The surface this nanobody covers is a stretch of beta strands and adjoining loops on a galectin from Caenorhabditis bovis. It offers tryptophans, tyrosines and aliphatic side chains, interspersed with serines, arginines and a glutamate.

The target sequence, possibly one domain of the protein, is: MADGDEFIITAKLFEQNQLSRARALFELYSSSGAIILHFRHDFETPSQKKKIVLNSWSVWGWGNELHHASPFKPGQHVKIHVKKLGDIYEITLTDGVVLTFPHRFSDTQNPTSFYYLGDWTFSKIQMICAKRNSESE

The starting nanobody is: QVQLQESGGGLVQAGGSLRLSCAASGNDFILAFVGWYRQAPGKEREFVAAILYYDGTLYADSVKGRFTISRDNAKNTVYLQMNSLKPEDTAVYYCASITLGYWGQGTQVTVSS

Predicted complex (target, then binder):
């Protein structure tokens, strides 16, 4: 995933009465096995507030969590856009809210694979490659 | 709820081998990204090894070449094969679902000289 590339996820969150872990998440990995971006929606439960959690992971542990209000509702169809913009990821949610997350790894450690878990079903995964600049003279 | 259960710990002579298992119970496969950690008395818990969803592996330098992590998806189980054990490998070993933050209760490994 190079600068300007977009990763787009289309999914349906489970209904409240279908929740297992009350979390819906995806992760982008580098080729070295680091979690470049952990994106998690936590459902509202008696023991858990609804939120979005963003983080990264390496063999040195989890980084600092970033927390955001989640606009998602049980049973909702959602579309999430992730765009790589140099040293940040711009994450556009279904309602148009934009979150940012820093690229916490070297310029050579970029997302190369993807995985998802939890209380949602994916219907579509898209990669949109940005128009590449001409090679410099 | 999903539970992680370690097994295979015990007492072994230096230079010996043990195989630890981390089994998940429940309806969902949760072992997509699993790590082994260990904690010796009076020390901080440290990373040992991890296996990713595509079977890529990571190892701490102190165990590289001696330990091997593997997964059996059909049995929903992750293994840690520990060879050439040393007294400094003595610890409680924990498996964890890194992505989901679930931890097992730990299994004691004791390596005598």
């Amino acid at each position: 995933m190079a600068d300007g590339d977009e990763f787009i996820i289309t999914a349906k969150l489970f209904e409240q009465n279908q929740l297992s872990r009350a979390r819906a998440l995806f992760e982008l990995y580098s080729s070295s096995g680091a979690i470049i971006l952990h994106f998690r929606h936590d459902f509202e439960t008696p023991s858990q507030k609804k939120k979005i959690v963003l983080n990264s992971w390496s063999v040195w542990g989890w980084g600092n969590e970033l927390h955001h209000a989640s606009p998602f509702k049980p049973g909702q169809h959602v579309k999430i856009h992730v765009k790589k913009l140099g040293d940040i990821y711009e994450i556009t949610l279904t309602d148009g809210v934009v979150l940012t997350f820093p690229h916490r790894f070297s310029d050579t450690q970029n997302p190369t694979s993807f995985y998802y878990l939890g209380d949602w079903t994916f219907s579509k995964i898209q990669m949109i490659c940005a128009k590449r600049n001409s090679e410099s003279e | 709820q999903v539970q992680l259960q370690e097994s295979g710990g015990g007492l072994v002579q230096a230079g010996g081998s043990l195989r630890l298992s981390c089994a998940a119970s429940g309806n969902d496969f949760i072992l997509a990204f699993v790590g082994w950690y260990r904690q010796a008395p009076g020390k901080e818990r440290e990373f040992v090894a991890a296996i990713l969803y595509y079977d890529g592996t990571l190892y701490a330098d102190s165990v590289k070449g001696r330990f091997t992590i593997s997964r059996d998806n059909a049995k929903n189980t992750v293994y840690l094969q520990m060879n050439s054990l040393k007294p400094e490998d003595t610890a409680v070993y924990y498996c964890a679902s890194i992505t989901l933050g679930y931890w097992g209760q730990g299994t004691q490994v004791t390596v005598s000289s």

All structures and binding effects here come from computer prediction, not laboratory measurement. Numbering runs sequentially along each chain, without an antibody scheme, and residues belong to the binder unless marked as the target's. Each variant is built on, and compared with, the best design so far: the reference.

## Y54T

Y54 in CDR2 only grazes target S31. If we make Y54T, do we lose affinity? No, predicted affinity is about the same, and the reference stays. Threonine makes no lasting contact, so the ring seems dispensable here.

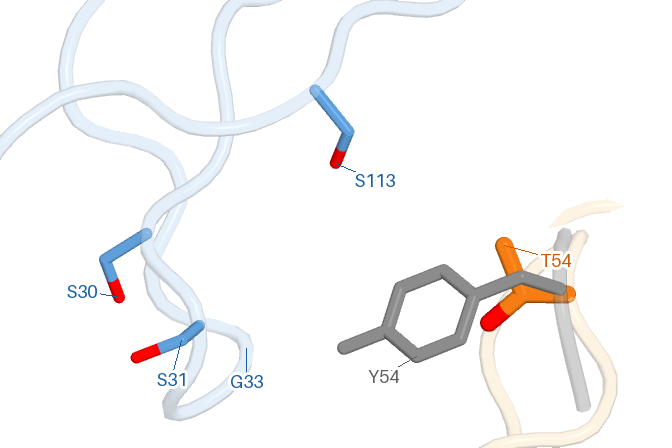
Y54T near target S30, S31, G33 and S113, with the old side chain gray, the new one orange and target residues blue. Throughout, dashed lines are the polar contacts of just the one model drawn; the text counts only contacts that most of the models share.

## F33P+L52Y+Y53E

F33 rests against target Y29, I35 and W57, L52 against target G33, and Y53 against target Y29 and Y115. How does F33P+L52Y+Y53E stack up against the reference? Far behind in predicted binding. The model cannot place the binder reliably. Losing two aromatic rings may matter, but no single mutation can be blamed.

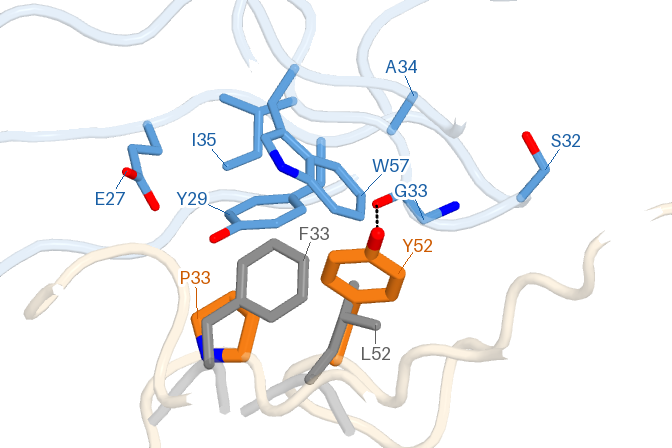
F33P and L52Y near target Y29, G33, I35 and W57.

## Y102P

Y102 in CDR3 just brushes target R21. Does Y102P lose or gain affinity? It is predicted to lose a great deal, leaving no dependable binding position. So faint a contact cannot explain that; proline may distort the loop's backbone.

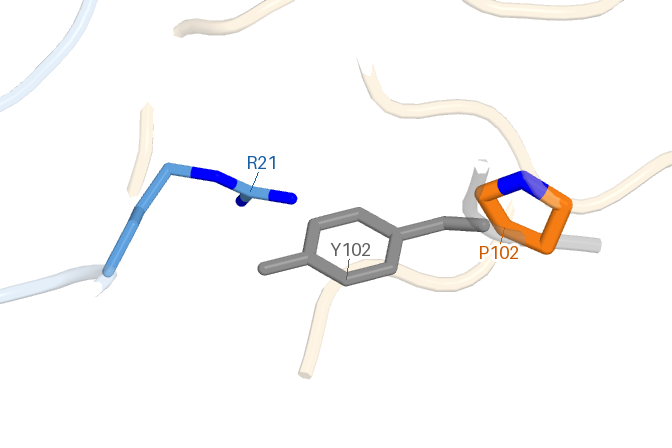
Y102P beside target R21.

## Y53R

Besides touching target Y29 and Y115, Y53 hydrogen-bonds to target S113 and the backbone of target F114. Does Y53R tighten or loosen the modelled complex? It loosens it severely, and no clear arrangement emerges. Flexible, charged arginine is probably a poor substitute for a ring among the target's tyrosines.

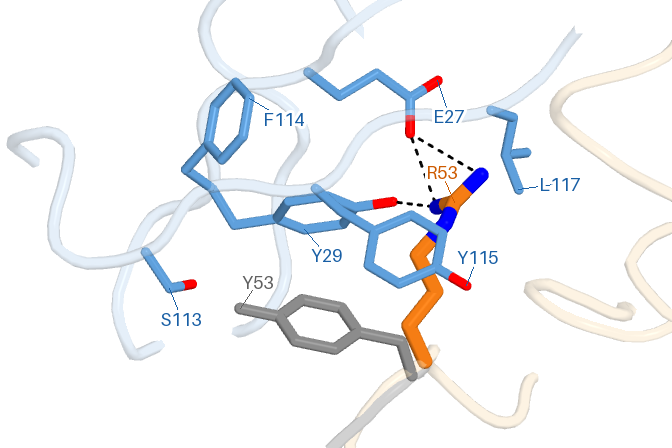
Y53R among target Y29, S113, F114 and Y115.

## L58F+T99N+Y102T

L58 touches target W57, and Y102 skims target R21. T99 lies against target L25 and L117 and hydrogen-bonds to target E27. Is L58F+T99N+Y102T a good or bad idea for binding? Bad: predicted binding drops steeply, and the binder's placement becomes uncertain. The three effects cannot be separated.

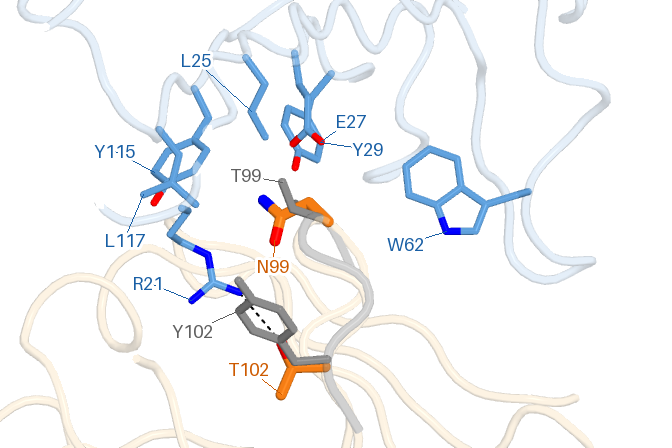
T99N and Y102T with target R21, L25, E27 and L117.

## Y53L

Y53 sets its ring against target Y29 and Y115. If we make Y53L, do we lose affinity? Yes, predicted affinity falls sharply, with no trustworthy model of the complex. Leucine is hydrophobic, so that property alone appears insufficient here.

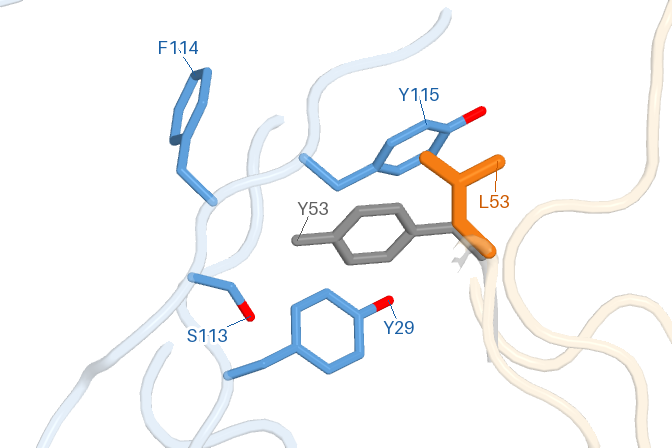
Y53L with target Y29, S113, F114 and Y115.

## F33L

F33 in CDR1 meets target Y29, I35 and W57. How does F33L compare with the reference? It comes out ahead in predicted binding and becomes the new reference.

Leucine keeps target I35 and W57 but gives up target Y29. Elsewhere, L58 reaches target G33, and L100 loses a backbone hydrogen bond to target R23. The smaller hydrophobic side chain may let the loops settle more comfortably.

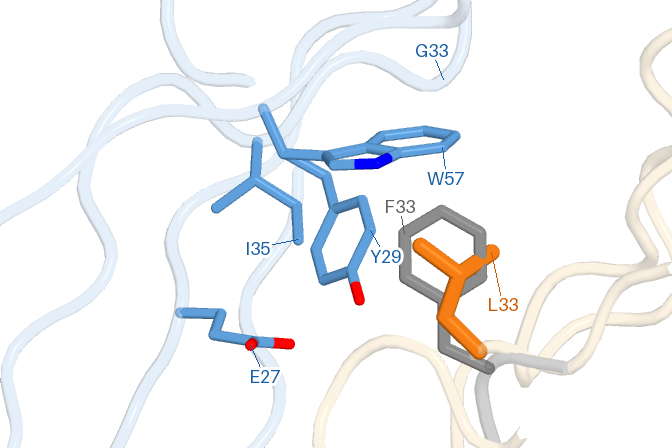
F33L near target Y29, G33, I35 and W57.

## D28A+L31P+Y54F

D28 forms a salt bridge with target R21, L31 touches target Y115 and hydrogen-bonds to it through its backbone, and Y54 skirts the area around target S31. Does D28A+L31P+Y54F gain or lose affinity? It loses heavily in the prediction, which offers no reliable placement. Removing the charge or constraining CDR1 with proline could each contribute.

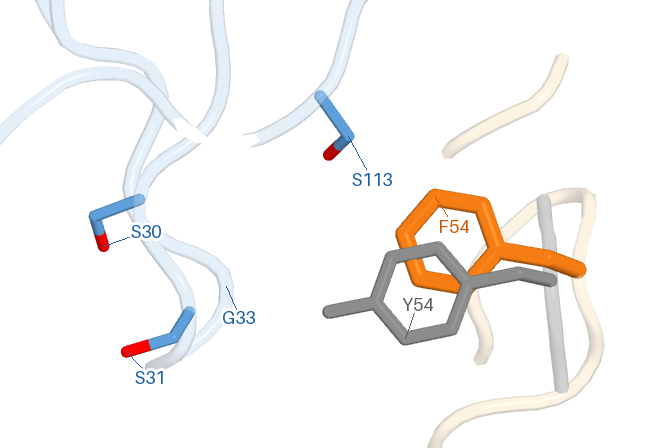
Y54F beside target S30, S31, G33 and S113.

## A32L

A32 in CDR1 lightly touches target Y115 and L117. Does A32L tighten or loosen the modelled complex? It loosens it greatly, leaving the contacts uncertain. Leucine's branched, nonpolar side chain may fit poorly in a spot that also lies near target E27.

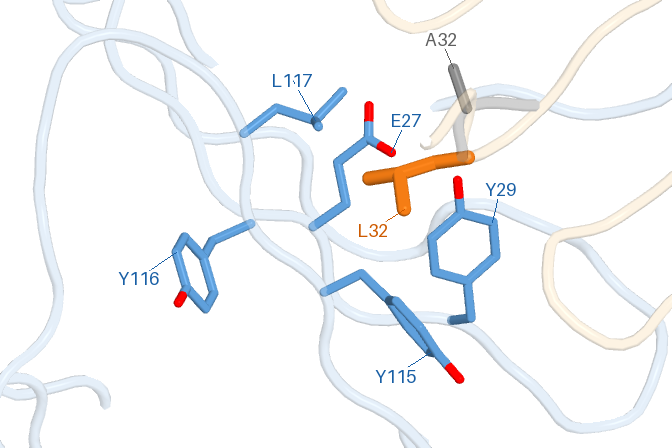
A32L near target E27, Y29, Y115 and L117.

## Y53F

Y53 now lies against target Y29, F114 and Y115, still hydrogen-bonding to target S113 and the target's F114 backbone. Is Y53F a good or bad idea? Good: predicted affinity rises, and this variant becomes the reference.

Phenylalanine keeps the ring contacts without the hydrogen bonds. The ring seems to be what matters, and the hydroxyl's bonds may not repay the cost of taking it out of water.

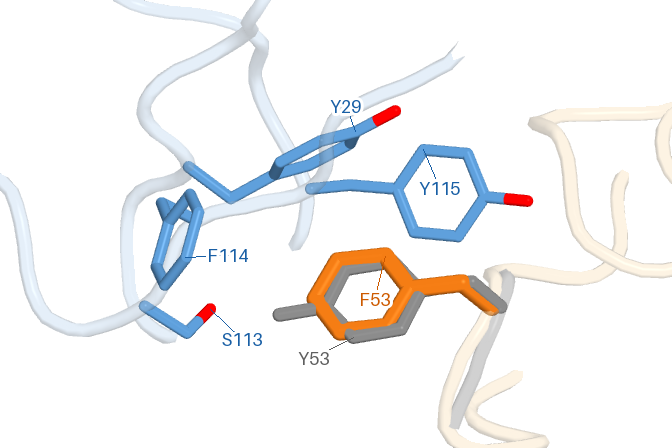
Y53F among target Y29, S113, F114 and Y115.

## L52N

L52 in CDR2 covers target Y29 and G33. Does L52N cost us affinity? Yes, predicted affinity falls.

Asparagine keeps only target Y29. F53 loses target Y29 and F114, Y54 picks up contacts in that area, and L31 loses its hydrogen bond to target Y115. Leucine probably helps hold the neighbouring ring in place.

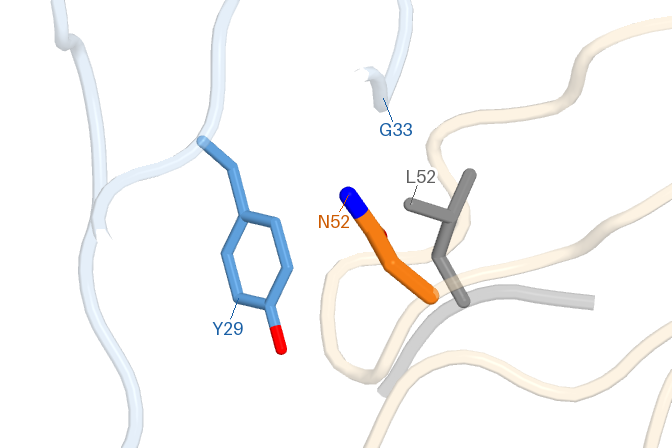
L52N beside target Y29 and G33.

## D28N+F29I+L33Q

D28 pairs with target R21, which F29 only grazes, while L33 sits against target I35 and W57. How does D28N+F29I+L33Q stack up against the reference? Far behind, by prediction.

I29 reaches target L117, and Q33 shifts to target Y29 and Y115, hydrogen-bonding to the former. These gains apparently cannot offset the losses, which include the salt bridge and leucine's hydrophobic contacts.

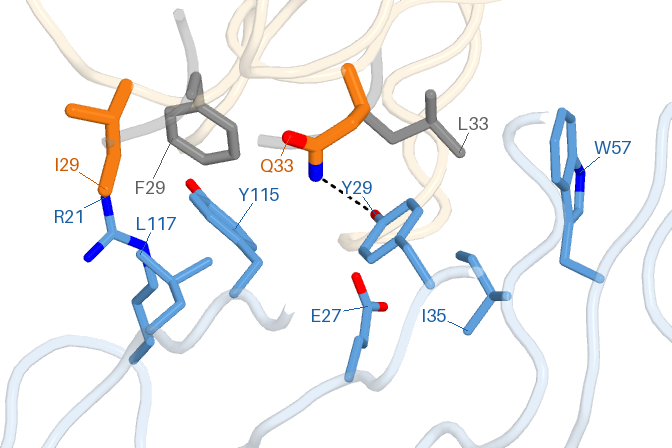
L33Q and F29I with target R21, Y29, I35, W57, Y115 and L117.

## F53L

F53 nestles against target Y29, F114 and Y115. Does F53L lose or gain affinity? The computed loss is large. Leucine holds only target Y115, again suggesting that this patch needs a broad, flat ring.

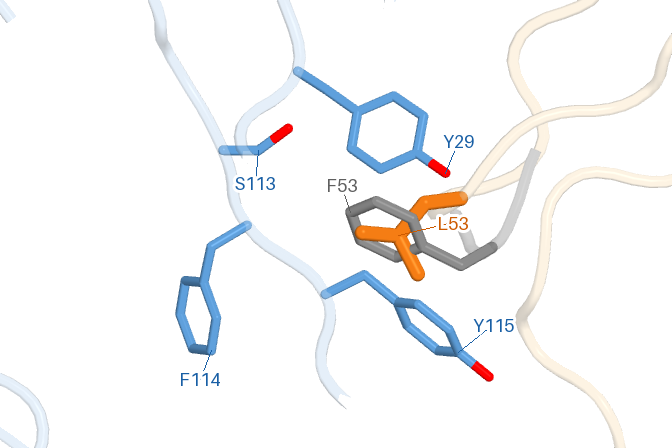
F53L near target Y29, F114 and Y115.

## F29E+A32H+T99V

F29 brushes target R21, A32 touches target Y115, and T99 contacts target L25 and hydrogen-bonds to target E27. Does F29E+A32H+T99V tighten or loosen the modelled complex? It tightens it, and all three mutations enter the reference.

H32 hydrogen-bonds to target E27 and lies against target Y115 and L117. V99 contacts target L25, E27 and W62, while E29 has no steady partner. L31's hydrogen bond and F53's contact with target F114 disappear. Histidine may take over threonine's polar role while valine suits the hydrophobic surroundings, but neither is tested alone.

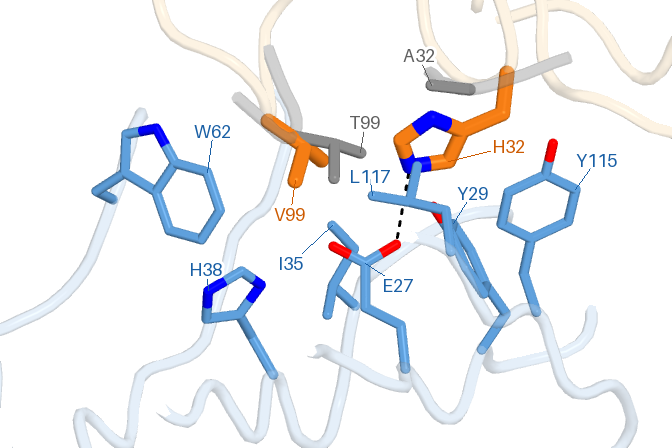
T99V and A32H among target E27, W62, Y115 and L117.

## Y54I

Y54 makes glancing contact with target S30, S31, G33 and S113. Is Y54I a good or bad idea? Bad; predicted binding drops. Isoleucine skims only target S113, and H32 gains a hydrogen bond to target Y29. These contacts do not explain the decline, especially as threonine is tolerated in the starting design.

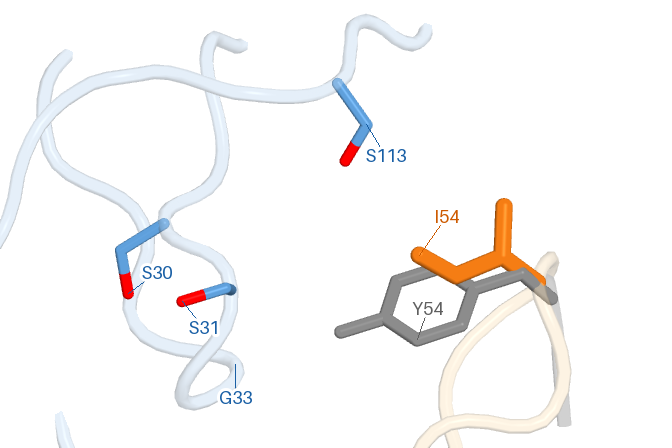
Y54I beside target S30, S31, G33 and S113.

## I30W

I30 in CDR1 scarcely reaches target R21. If we make I30W, do we lose affinity? No, predicted affinity holds roughly steady, and the reference is unchanged. Tryptophan finds no lasting contact, so its bulk probably stays outside the interface.

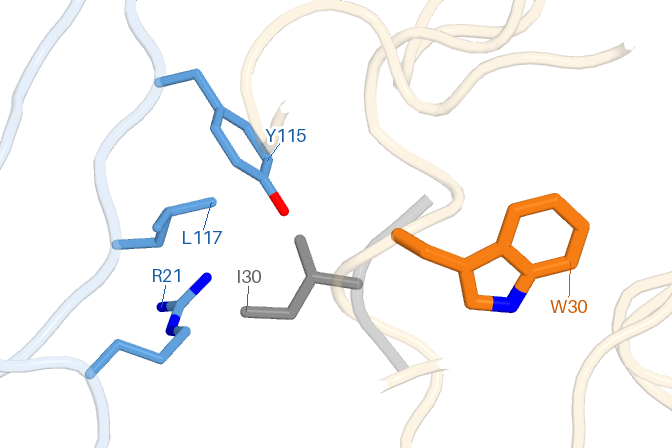
I30W with target R21, Y115 and L117.

## V99L

V99 in CDR3 fits against target L25, E27 and W62. Where does V99L stand against the reference? Far behind in predicted binding.

Leucine retains only target L25. New contacts appear at E29, H32 and I98, but L33, L52 and L100 lose target I35, Y29 and L117, respectively. The longer side chain may push the binder out of position.

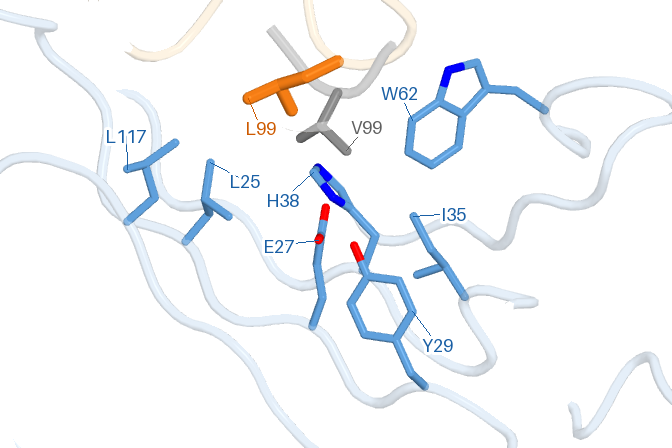
V99L near target L25, E27, I35, W62 and L117.

## V99I

V99I adds just one carbon to the valine that meets target L25, E27 and W62. Does it gain or lose affinity? It is predicted to lose a lot.

Isoleucine keeps those partners, yet L33 again loses target I35 and L100 loses target L117. Even a little extra volume here seems to disturb packing elsewhere.

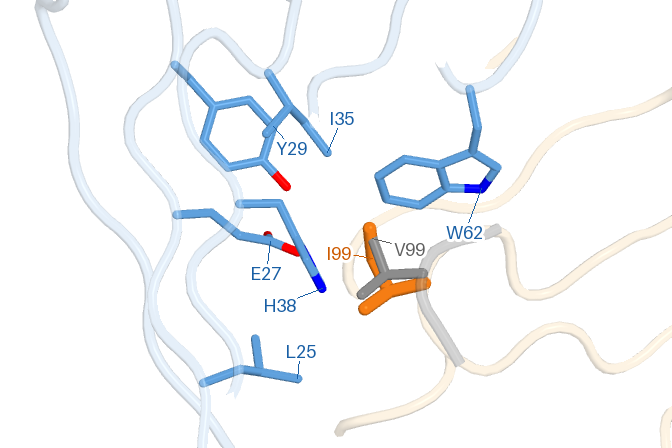
V99I among target L25, E27, I35 and W62.

## The resulting design

The best design carries F29E+A32H+F33L+Y53F+T99V. It is predicted to bind far better than the starting nanobody, and its interface is modelled with confidence.

Its sequence is: QVQLQESGGGLVQAGGSLRLSCAASGNDEILHLVGWYRQAPGKEREFVAAILFYDGTLYADSVKGRFTISRDNAKNTVYLQMNSLKPEDTAVYYCASIVLGYWGQGTQVTVSS

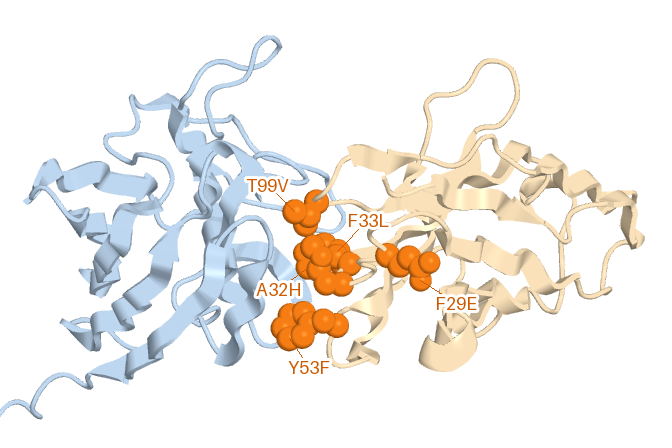
The whole final complex, with the target pale blue, the binder pale orange and side chains that differ from the start as orange spheres.

## What this target wants

The predictions favor a mostly hydrophobic interface with closely matched side chain sizes. Position 53 needs an aromatic ring against target Y29 and Y115, preferably phenylalanine. Leucine beats phenylalanine at 33, against target I35 and W57, and beats asparagine at 52. Valine suits position 99, beside target L25 and W62, in combination with a histidine at 32 that hydrogen-bonds to target E27.

Around this core, F47, L58 and I98 gather at target W57, L100 meets target R21 and L117, and D28 pairs with target R21, though no variant isolates their contributions. Positions 29, 30 and 54 make little direct contact.

The predictions argue against leucine or arginine at 53, leucine or isoleucine at 99, leucine at 32, isoleucine at 54 and proline at 102. On this surface, they appear to reward a good fit more than additional hydrogen bonds.